Our target is an Hsp20/alpha crystallin family protein from a Lentisphaerota bacterium.

Target sequence: MRFIMTDSANKITSNQSAIENIEIMPPVDILEDNEAFTMHFEVPGSNASSVKLEVENGILSLECASTLRRGKRPVLFKRIFRLSRAVDVNKITAKSADGVLTLVLPKAEHVKPIKIAVS

Starting nanobody, numbered sequentially along the chain: QVQLQESGGGLVQPGGSLRLSCAASGSISNLESIGWYRQDPGKGRELVALIFSDGILLYAGSVKGRFTISRDNAKNTVYLEMSSLKPEDTAVYYCNASVRISPYRLESFWGQGTQVTVSS

The predicted pose of the binder on its target:
Amino acid sequence: MRFIMTDSANKITSNQSAIENIEIMPPVDILEDNEAFTMHFEVPGSNASSVKLEVENGILSLECASTLRRGKRPVLFKRIFRLSRAVDVNKITAKSADGVLTLVLPKAEHVKPIKIAVS
Amino acid sequence: QVQLQESGGGLVQPGGSLRLSCAASGSISNLESIGWYRQDPGKGRELVALIFSDGILLYAGSVKGRFTISRDNAKNTVYLEMSSLKPEDTAVYYCNASVRISPYRLESFWGQGTQVTVSS
């Protein structure tokens, strides 16, 4: 992934217009096993306090402010996904570390393989 | 790589109609979503409409009932039929596609945009 590295976010005062964000749709890696989907969003210059995540009607919305700049314009990561119906949206967790936002999206119990014991 | 080419923009009077087209080419066999965003000068890009790979459609509330997104898979083309156009619909309209470029990785791609201007 290539990024333009910049300083911290601009301050907006009462007498100045806000500088427009450069909006980037971050790349994402999606992995799946029997228990969950895992998503890794590449969002450099972000942290947990700058991340906004919402799920509504099976649609995941990500918005994440970044310390990165392209020239004077701050970077804003934005992305929208349609979640699989297998996902238990009430159990989604998220962790932000080292410019990667990781979501774990557990599958609902009724869609998981049933292990059958043999005696 | 994915290439997206928009067409169909132009000048139209309020209440008029336009049809935008986005032809997709390149490595598009694993298209996860495709659709339209728009951007006014001085503002961010806002979602207009998307088609997901499972056929579900998503519309922005401001265009629902007036705009229709559709897809011709044989031509790898997505359309935005815009009706009852208002001055606030004036924007550059961008086609966007989210594509699985490897077994695990999704990336998005943009067209260069087409201007829609609604004014009397």
């Amino acid at each position: 992934m290539r990024f333009i590295m910049t300083d911290s976010a601009n301050k907006i005062t009462s007498n100045q217009s806000a500088i427009e964000n450069i909006e980037i749709m971050p790349p994402v890696d999606i992995l799946e096993d029997n228990e969950a989907f895992t998503m890794h969003f590449e969002v450099p210059g972000s942290n947990a306090s700058s991340v906004k995540l919402e799920v509504e009607n099976g649609i995941l919305s990500l918005e994440c402010a970044s310390t990165l700049r392209r020239g004077k314009r701050p970077v804003l990561f934005k992305r929208i996904f349609r979640l699989s119906r297998a996902v238990d949206v009430n159990k989604i967790t998220a962790k932000s570390a080292d410019g990667v936002l990781t979501l774990v999206l557990p599958k609902a119990e009724h869609v998981k393989p049933i292990k059958i014991a043999v005696s | 790589q994915v290439q997206l080419q928009e067409s169909g923009g132009g000048l139209v009077q309020p209440g008029g109609s336009l049809r935008l087209s986005c032809a997709a080419s390149g490595s598009i066999s694993n298209l996860e979503s495709i659709g339209w965003y728009r951007q006014d000068p001085g503002k961010g890009r806002e979602l207009v409409a998307l088609i997901f790979s499972d056929g579900i459609l998503l519309y922005a509330g401001s265009v629902k009932g007036r705009f229709t997104i559709s897809r011709d898979n044989a031509k790898n083309t997505v359309y935005l039929e815009m009706s009852s156009l208002k001055p606030e619909d004036t924007a550059v309209y961008y086609c966007n596609a989210s594509v699985r470029i490897s077994p695990y990785r999704l990336e998005s791609f943009w067209g260069q945009g087409t201007q829609v201007t609604v004014s009397s």

Every structure and outcome here is a model's prediction, and none has been tested by experiment.

We begin with Glu32→Asp, Ile56→Val and Glu107→Leu in the nanobody, owing to which the complex is predicted to strengthen. In CDR3, Glu107 only grazes the target's Pro27 and Arg79, whereas leucine settles against Pro27, a sensible nonpolar pairing. Val56 in CDR2 keeps the contact with target Arg82, and Asp32 in CDR1 now brushes target Phe81. The binder's Leu47 and Arg105 lose their packing on target Ile80 and Pro27, respectively. We cannot divide the credit, but all three substitutions go forward in our incumbent, the best design so far.

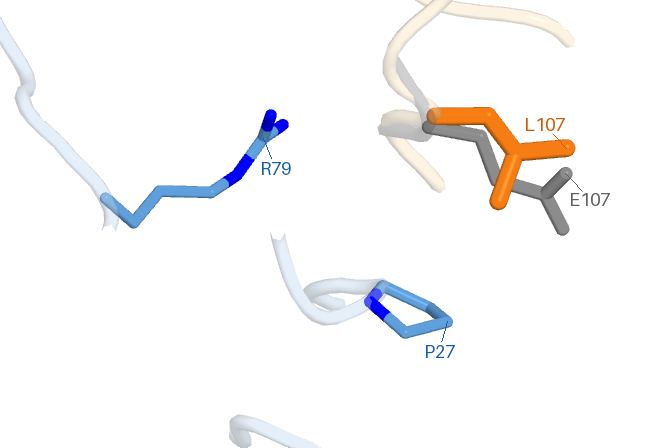
Glu107→Leu beside target Pro27 and Arg79, with the old side chain gray, the new one orange and target residues blue. Only one of the repeated predictions is pictured each time, with dashes for its possible hydrogen bonds; the text goes by what most predictions agree on, which may be fewer bonds.

If the incumbent receives Val56→Pro, Arg100→His and Ser108→Arg, it is expected to bind far less strongly. The model cannot place this variant reliably, so we have only the old contacts: Val56 on target Arg82 and, in CDR3, Arg100 grazing target Ile30 and Ser108 against target Met25. Proline may strain CDR2, or arginine may crowd Met25. We keep the incumbent.

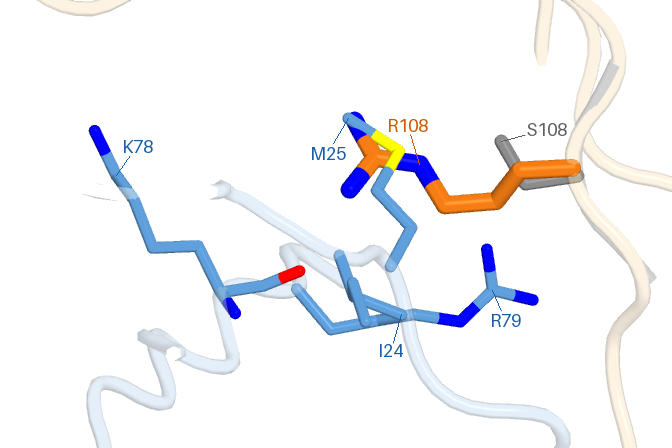
Ser108→Arg laid onto the earlier pose, near target Met25, Lys78 and Arg79.

The predicted effect of Tyr104→His, Arg105→Gly and Ser108→Pro is strongly negative. Tyr104 pairs its backbone with target Ile30 and packs on Leu31, while Arg105 forms salt bridges with target Asp29 and Glu42. Their replacements merely skim the target's Val28 and Asp29. Pro108 still meets target Met25, but Leu107 leaves target Pro27. Losing both charge pairing and backbone pairing probably loosens CDR3.

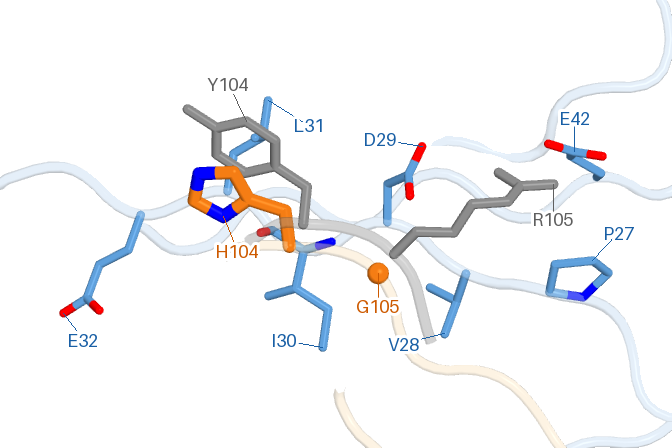
Tyr104→His and Arg105→Gly near target Asp29, Ile30, Leu31 and Glu42.

Together, Ser98→Glu, Tyr104→Phe and Leu106→Glu render the modelled binder much less potent, and no dependable pose emerges. In the incumbent's CDR3, Ser98 hydrogen-bonds to target Arg79, and Leu106 pairs its backbone with target Val28 while packing on Val28 and Ile30. Putting a charge among those nonpolar residues is a likely cost, though it is not tested alone.

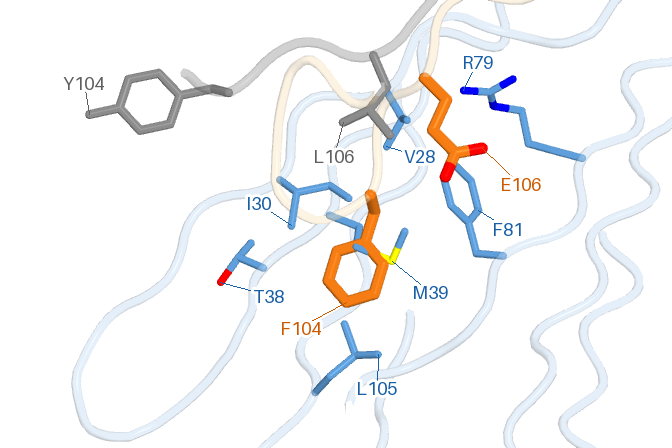
Tyr104→Phe and Leu106→Glu laid onto the earlier pose, near target Val28, Ile30 and Phe81.

With Arg100→Lys, Tyr104→Ile and Ser108→Arg, the complex is predicted to weaken sharply, again without a trustworthy pose. Lysine preserves the charge at a marginal contact. Isoleucine, however, removes the aromatic ring from target Leu31, and arginine again brings bulk to target Met25. Either could be responsible.

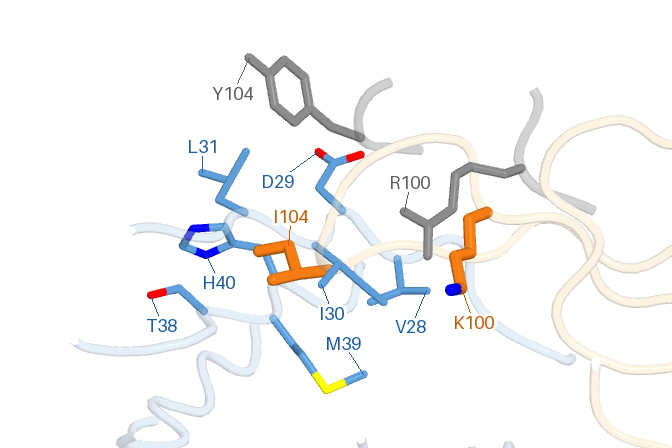
Tyr104→Ile and Arg100→Lys laid onto the earlier pose, near target Asp29, Ile30 and Leu31.

If we make Val56→Asp alone, the nanobody is expected to bind less strongly. That may surprise you, because packing on target Arg82 becomes a salt bridge. The binder's Leu47 and Leu58 also gain contacts with target Ile80 and Ile59, respectively, although its Phe52 loses Ile59. Since the binder's Asp54 already pairs with Arg82, another carboxylate may add too little to repay the lost packing. Valine stays.

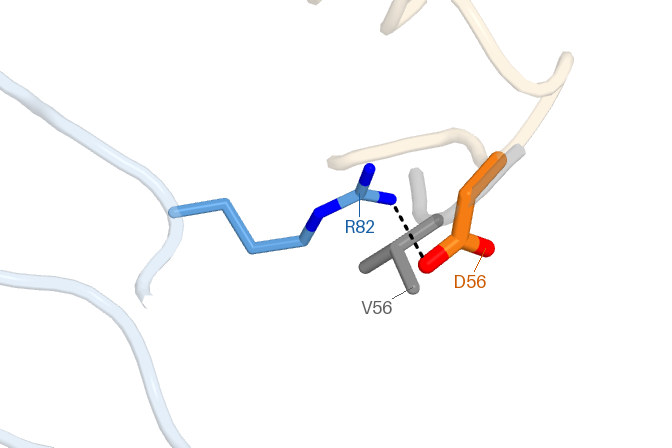
Val56→Asp beside target Arg82.

The computed effect of Phe52→Leu, Ser98→Glu and Leu107→Phe is heavily negative, and the binder's position becomes uncertain. These substitutions shrink the CDR2 side chain lying on target Ile59 and Arg82, lengthen the partner of target Arg79, and enlarge the residue on target Pro27. Glutamate might seem a natural match for arginine, but it may not fit where serine does.

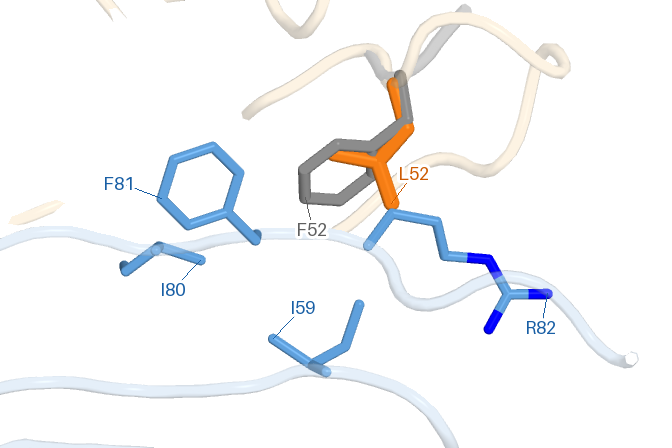
Phe52→Leu laid onto the earlier pose, near target Ile59, Ile80, Phe81 and Arg82.

Val56→Ile, Ser98→Asn and Leu107→Gln make for a far less potent binder in the prediction. Ile56 still packs on target Arg82, and Asn98 still hydrogen-bonds to target Arg79. The visible loss is at 107, where polar glutamine gives up target Pro27 and finds no steady partner. That alone hardly explains so large a drop.

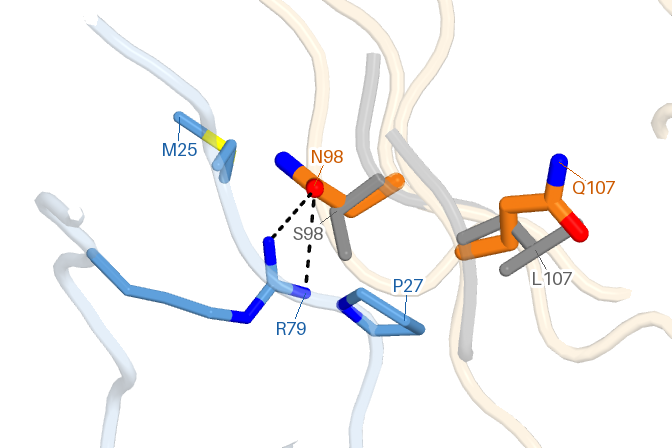
Ser98→Asn and Leu107→Gln near target Met25, Pro27 and Arg79.

Owing to Ser108→Ala, the modelled complex strengthens. Both side chains pack on target Met25, so the contact itself is unchanged. Presumably a plain methyl group suits the nonpolar methionine better than a hydroxyl does, and it adds no bulk. Ala108 joins the incumbent.

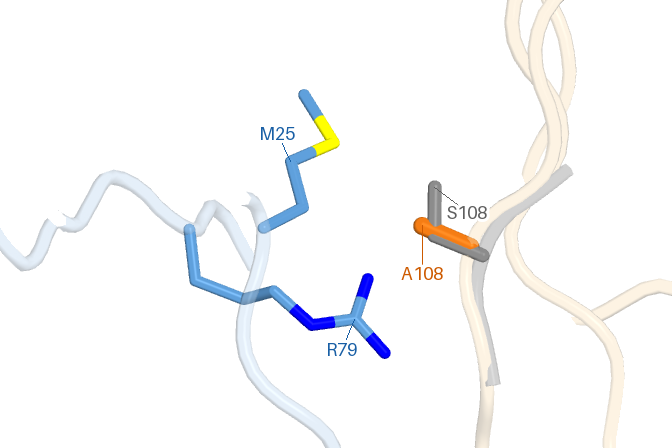
Ser108→Ala beside target Met25 and Arg79.

Give this new incumbent Phe52→Trp, Tyr104→Phe and Leu107→Pro, and it is predicted to bind much less strongly. Trp52 retains the target's Ile59 and Arg82. Phe104 retains the packing on target Asp29 and Leu31 and the backbone bond to Ile30. Pro107, though, leaves target Pro27 and only brushes Arg79. Proline may also distort the backbone beside position 106, but we cannot single it out.

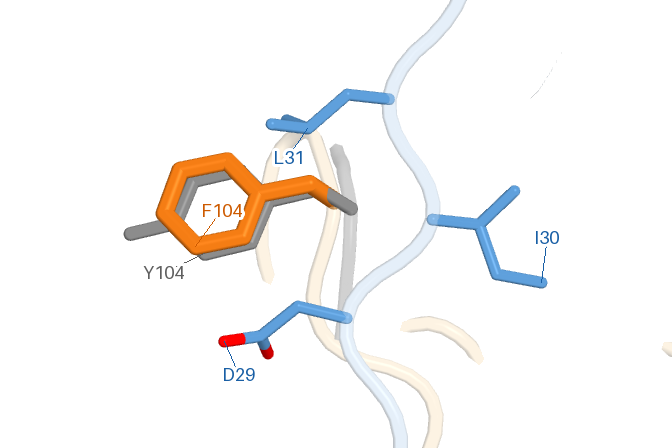
Tyr104→Phe near target Asp29, Ile30 and Leu31.

For Asp54→Phe, Asn96→Ile and Ser98→Asp, the expected effect on binding is severely negative, with no convincing pose. Phenylalanine cannot replace the salt bridge from Asp54 to target Arg82. The other substitutions alter CDR3 where Asn96 packs on target Met25 and Ser98 bonds to target Arg79, so the blame may be shared.

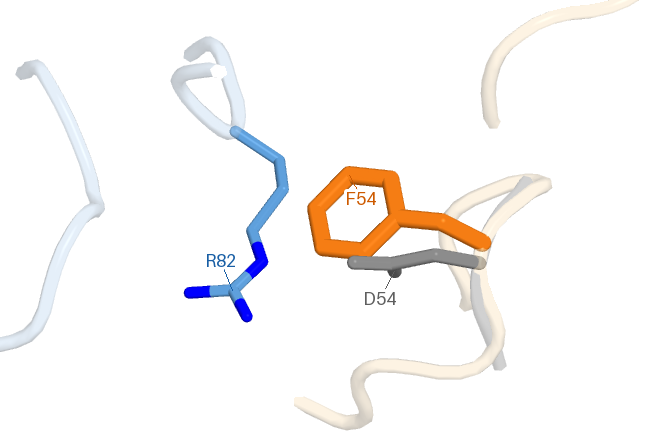
Asp54→Phe laid onto the earlier pose, beside target Arg82.

Pro103→Arg leaves the binder's predicted potency about where it was. Neither residue at this CDR3 position has a lasting contact with the target, which probably explains why so different a side chain is tolerated. We keep proline.

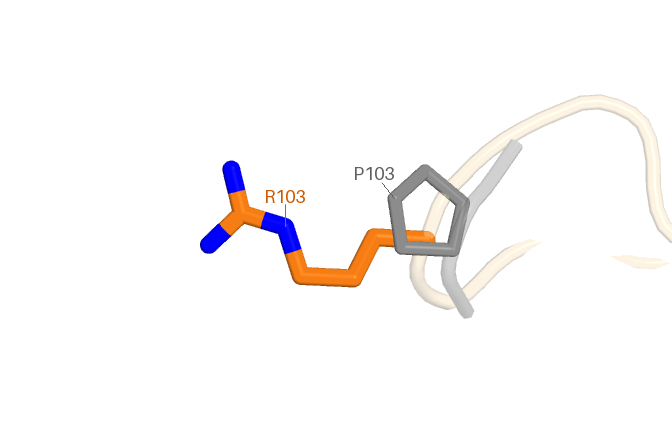
Pro103→Arg, with no target residue close enough to draw.

With Leu106→Tyr, the complex is computed to strengthen. Tyrosine preserves the backbone bond to target Val28 and the packing on Ile30. A backbone bond to target Arg79 disappears, while the ring packs on target Phe81. Elsewhere, the binder's Leu58 gains target Ile59, and its Tyr104 now packs on target Ile30. Leucine reaches Phe81 in some models too, so the advantage may lie in a ring filling this nonpolar patch more fully. Tyr106 enters the incumbent.

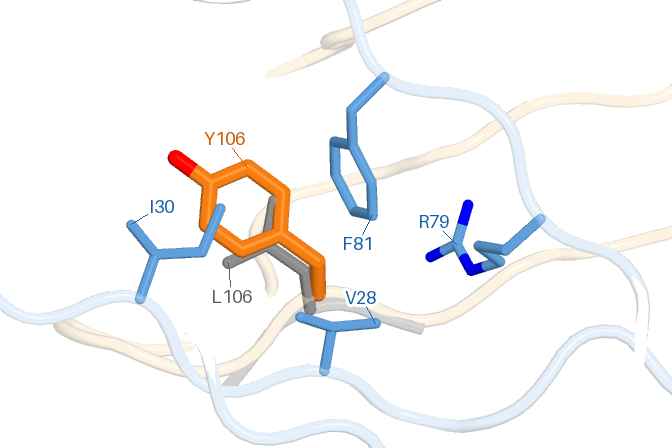
Leu106→Tyr among target Val28, Ile30, Arg79 and Phe81.

If we now apply Val56→Ile, Tyr106→Leu and Leu107→Gln, the nanobody is expected to bind less strongly. Positions 56 and 106 keep their partners, but Gln107 trades target Pro27 for a glancing contact with Arg79. In CDR2, Leu50 and Phe52 lose target Ile80, and Leu58 loses target Ile59. This fits the earlier preference for tyrosine, although all three substitutions may contribute.

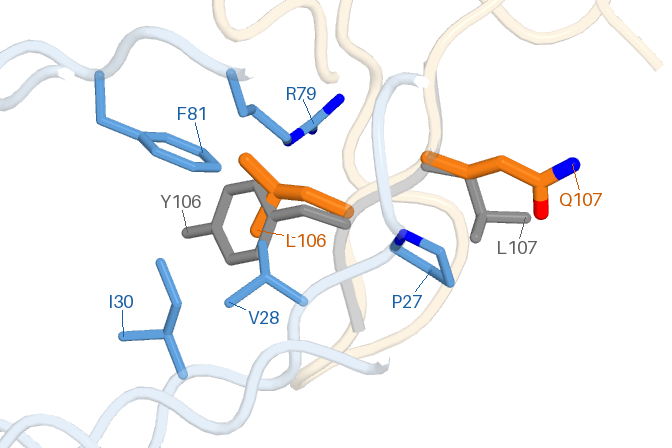
Tyr106→Leu and Leu107→Gln near target Pro27, Val28, Ile30 and Phe81.

The predicted effect of Leu50→Ile is roughly neutral. Leucine packs on target Ile80, whereas isoleucine holds no steady contact. The binder's Phe52 and Leu58 also cover Ile80 in the incumbent, which may make this contact dispensable. Leucine remains.

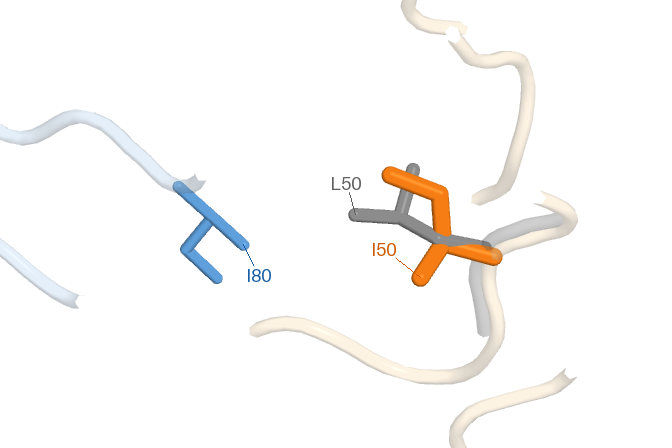
Leu50→Ile beside target Ile80.

Ala108→Gln renders the binder far less potent in the model, which no longer settles on a pose. Alanine sits against target Met25, as do the binder's Tyr37, Asn96 and Trp110. A long polar side chain probably has no room there, in keeping with the designs that carry Arg108. We retain alanine.

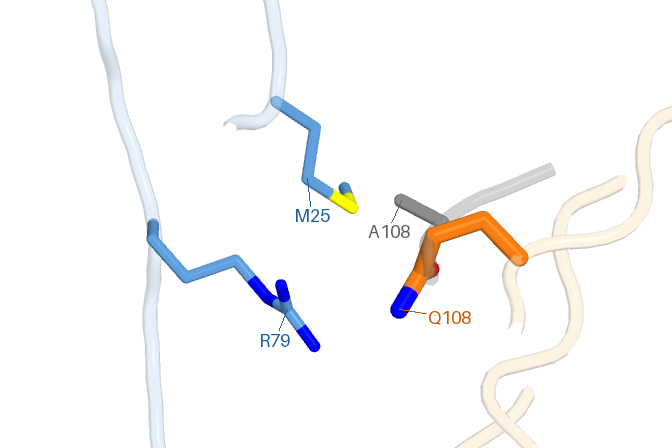
Ala108→Gln laid onto the earlier pose, near target Met25 and Arg79.

Our best design therefore carries Glu32→Asp, Ile56→Val, Leu106→Tyr, Glu107→Leu and Ser108→Ala. It is predicted to bind far better than the starting nanobody, and the model is confident of its interface.

Final sequence: QVQLQESGGGLVQPGGSLRLSCAASGSISNLDSIGWYRQDPGKGRELVALIFSDGVLLYAGSVKGRFTISRDNAKNTVYLEMSSLKPEDTAVYYCNASVRISPYRYLAFWGQGTQVTVSS

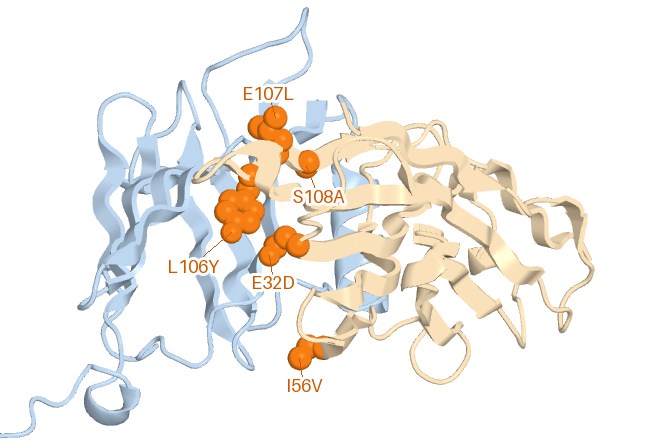
The whole final complex, with the target pale blue, the binder pale orange and the side chains that differ from the start as orange spheres.

So what does this target want? The predictions favor a CDR3 that pairs its backbone with the target strand at Val28 and Ile30, through Tyr106 and Tyr104, and lays those rings over the target's Ile30, Leu31 and Phe81. They favor alanine at 108, beside the binder's Tyr37, Asn96 and Trp110 on target Met25. The best design also keeps Arg105 for target Asp29 and Glu42, Leu107 for target Pro27, and small, polar Ser98 for target Arg79, though these choices are tested only in combination. In the framework, Arg45 hydrogen-bonds to target Glu23 and Lys78.

In CDR2, the favored arrangement puts Phe52 and Leu58 on target Ile59 and Ile80, with Asp54 supplying the charge for target Arg82 and Val56 packing against it. Positions 50 and 103 tolerate the substitutions tried. The predictions argue against a long side chain at 108 or aspartate at 56 and, less directly, against a charge at 106, acidic residues at 98, glutamine or proline at 107, and stripping the side chains from 104 and 105.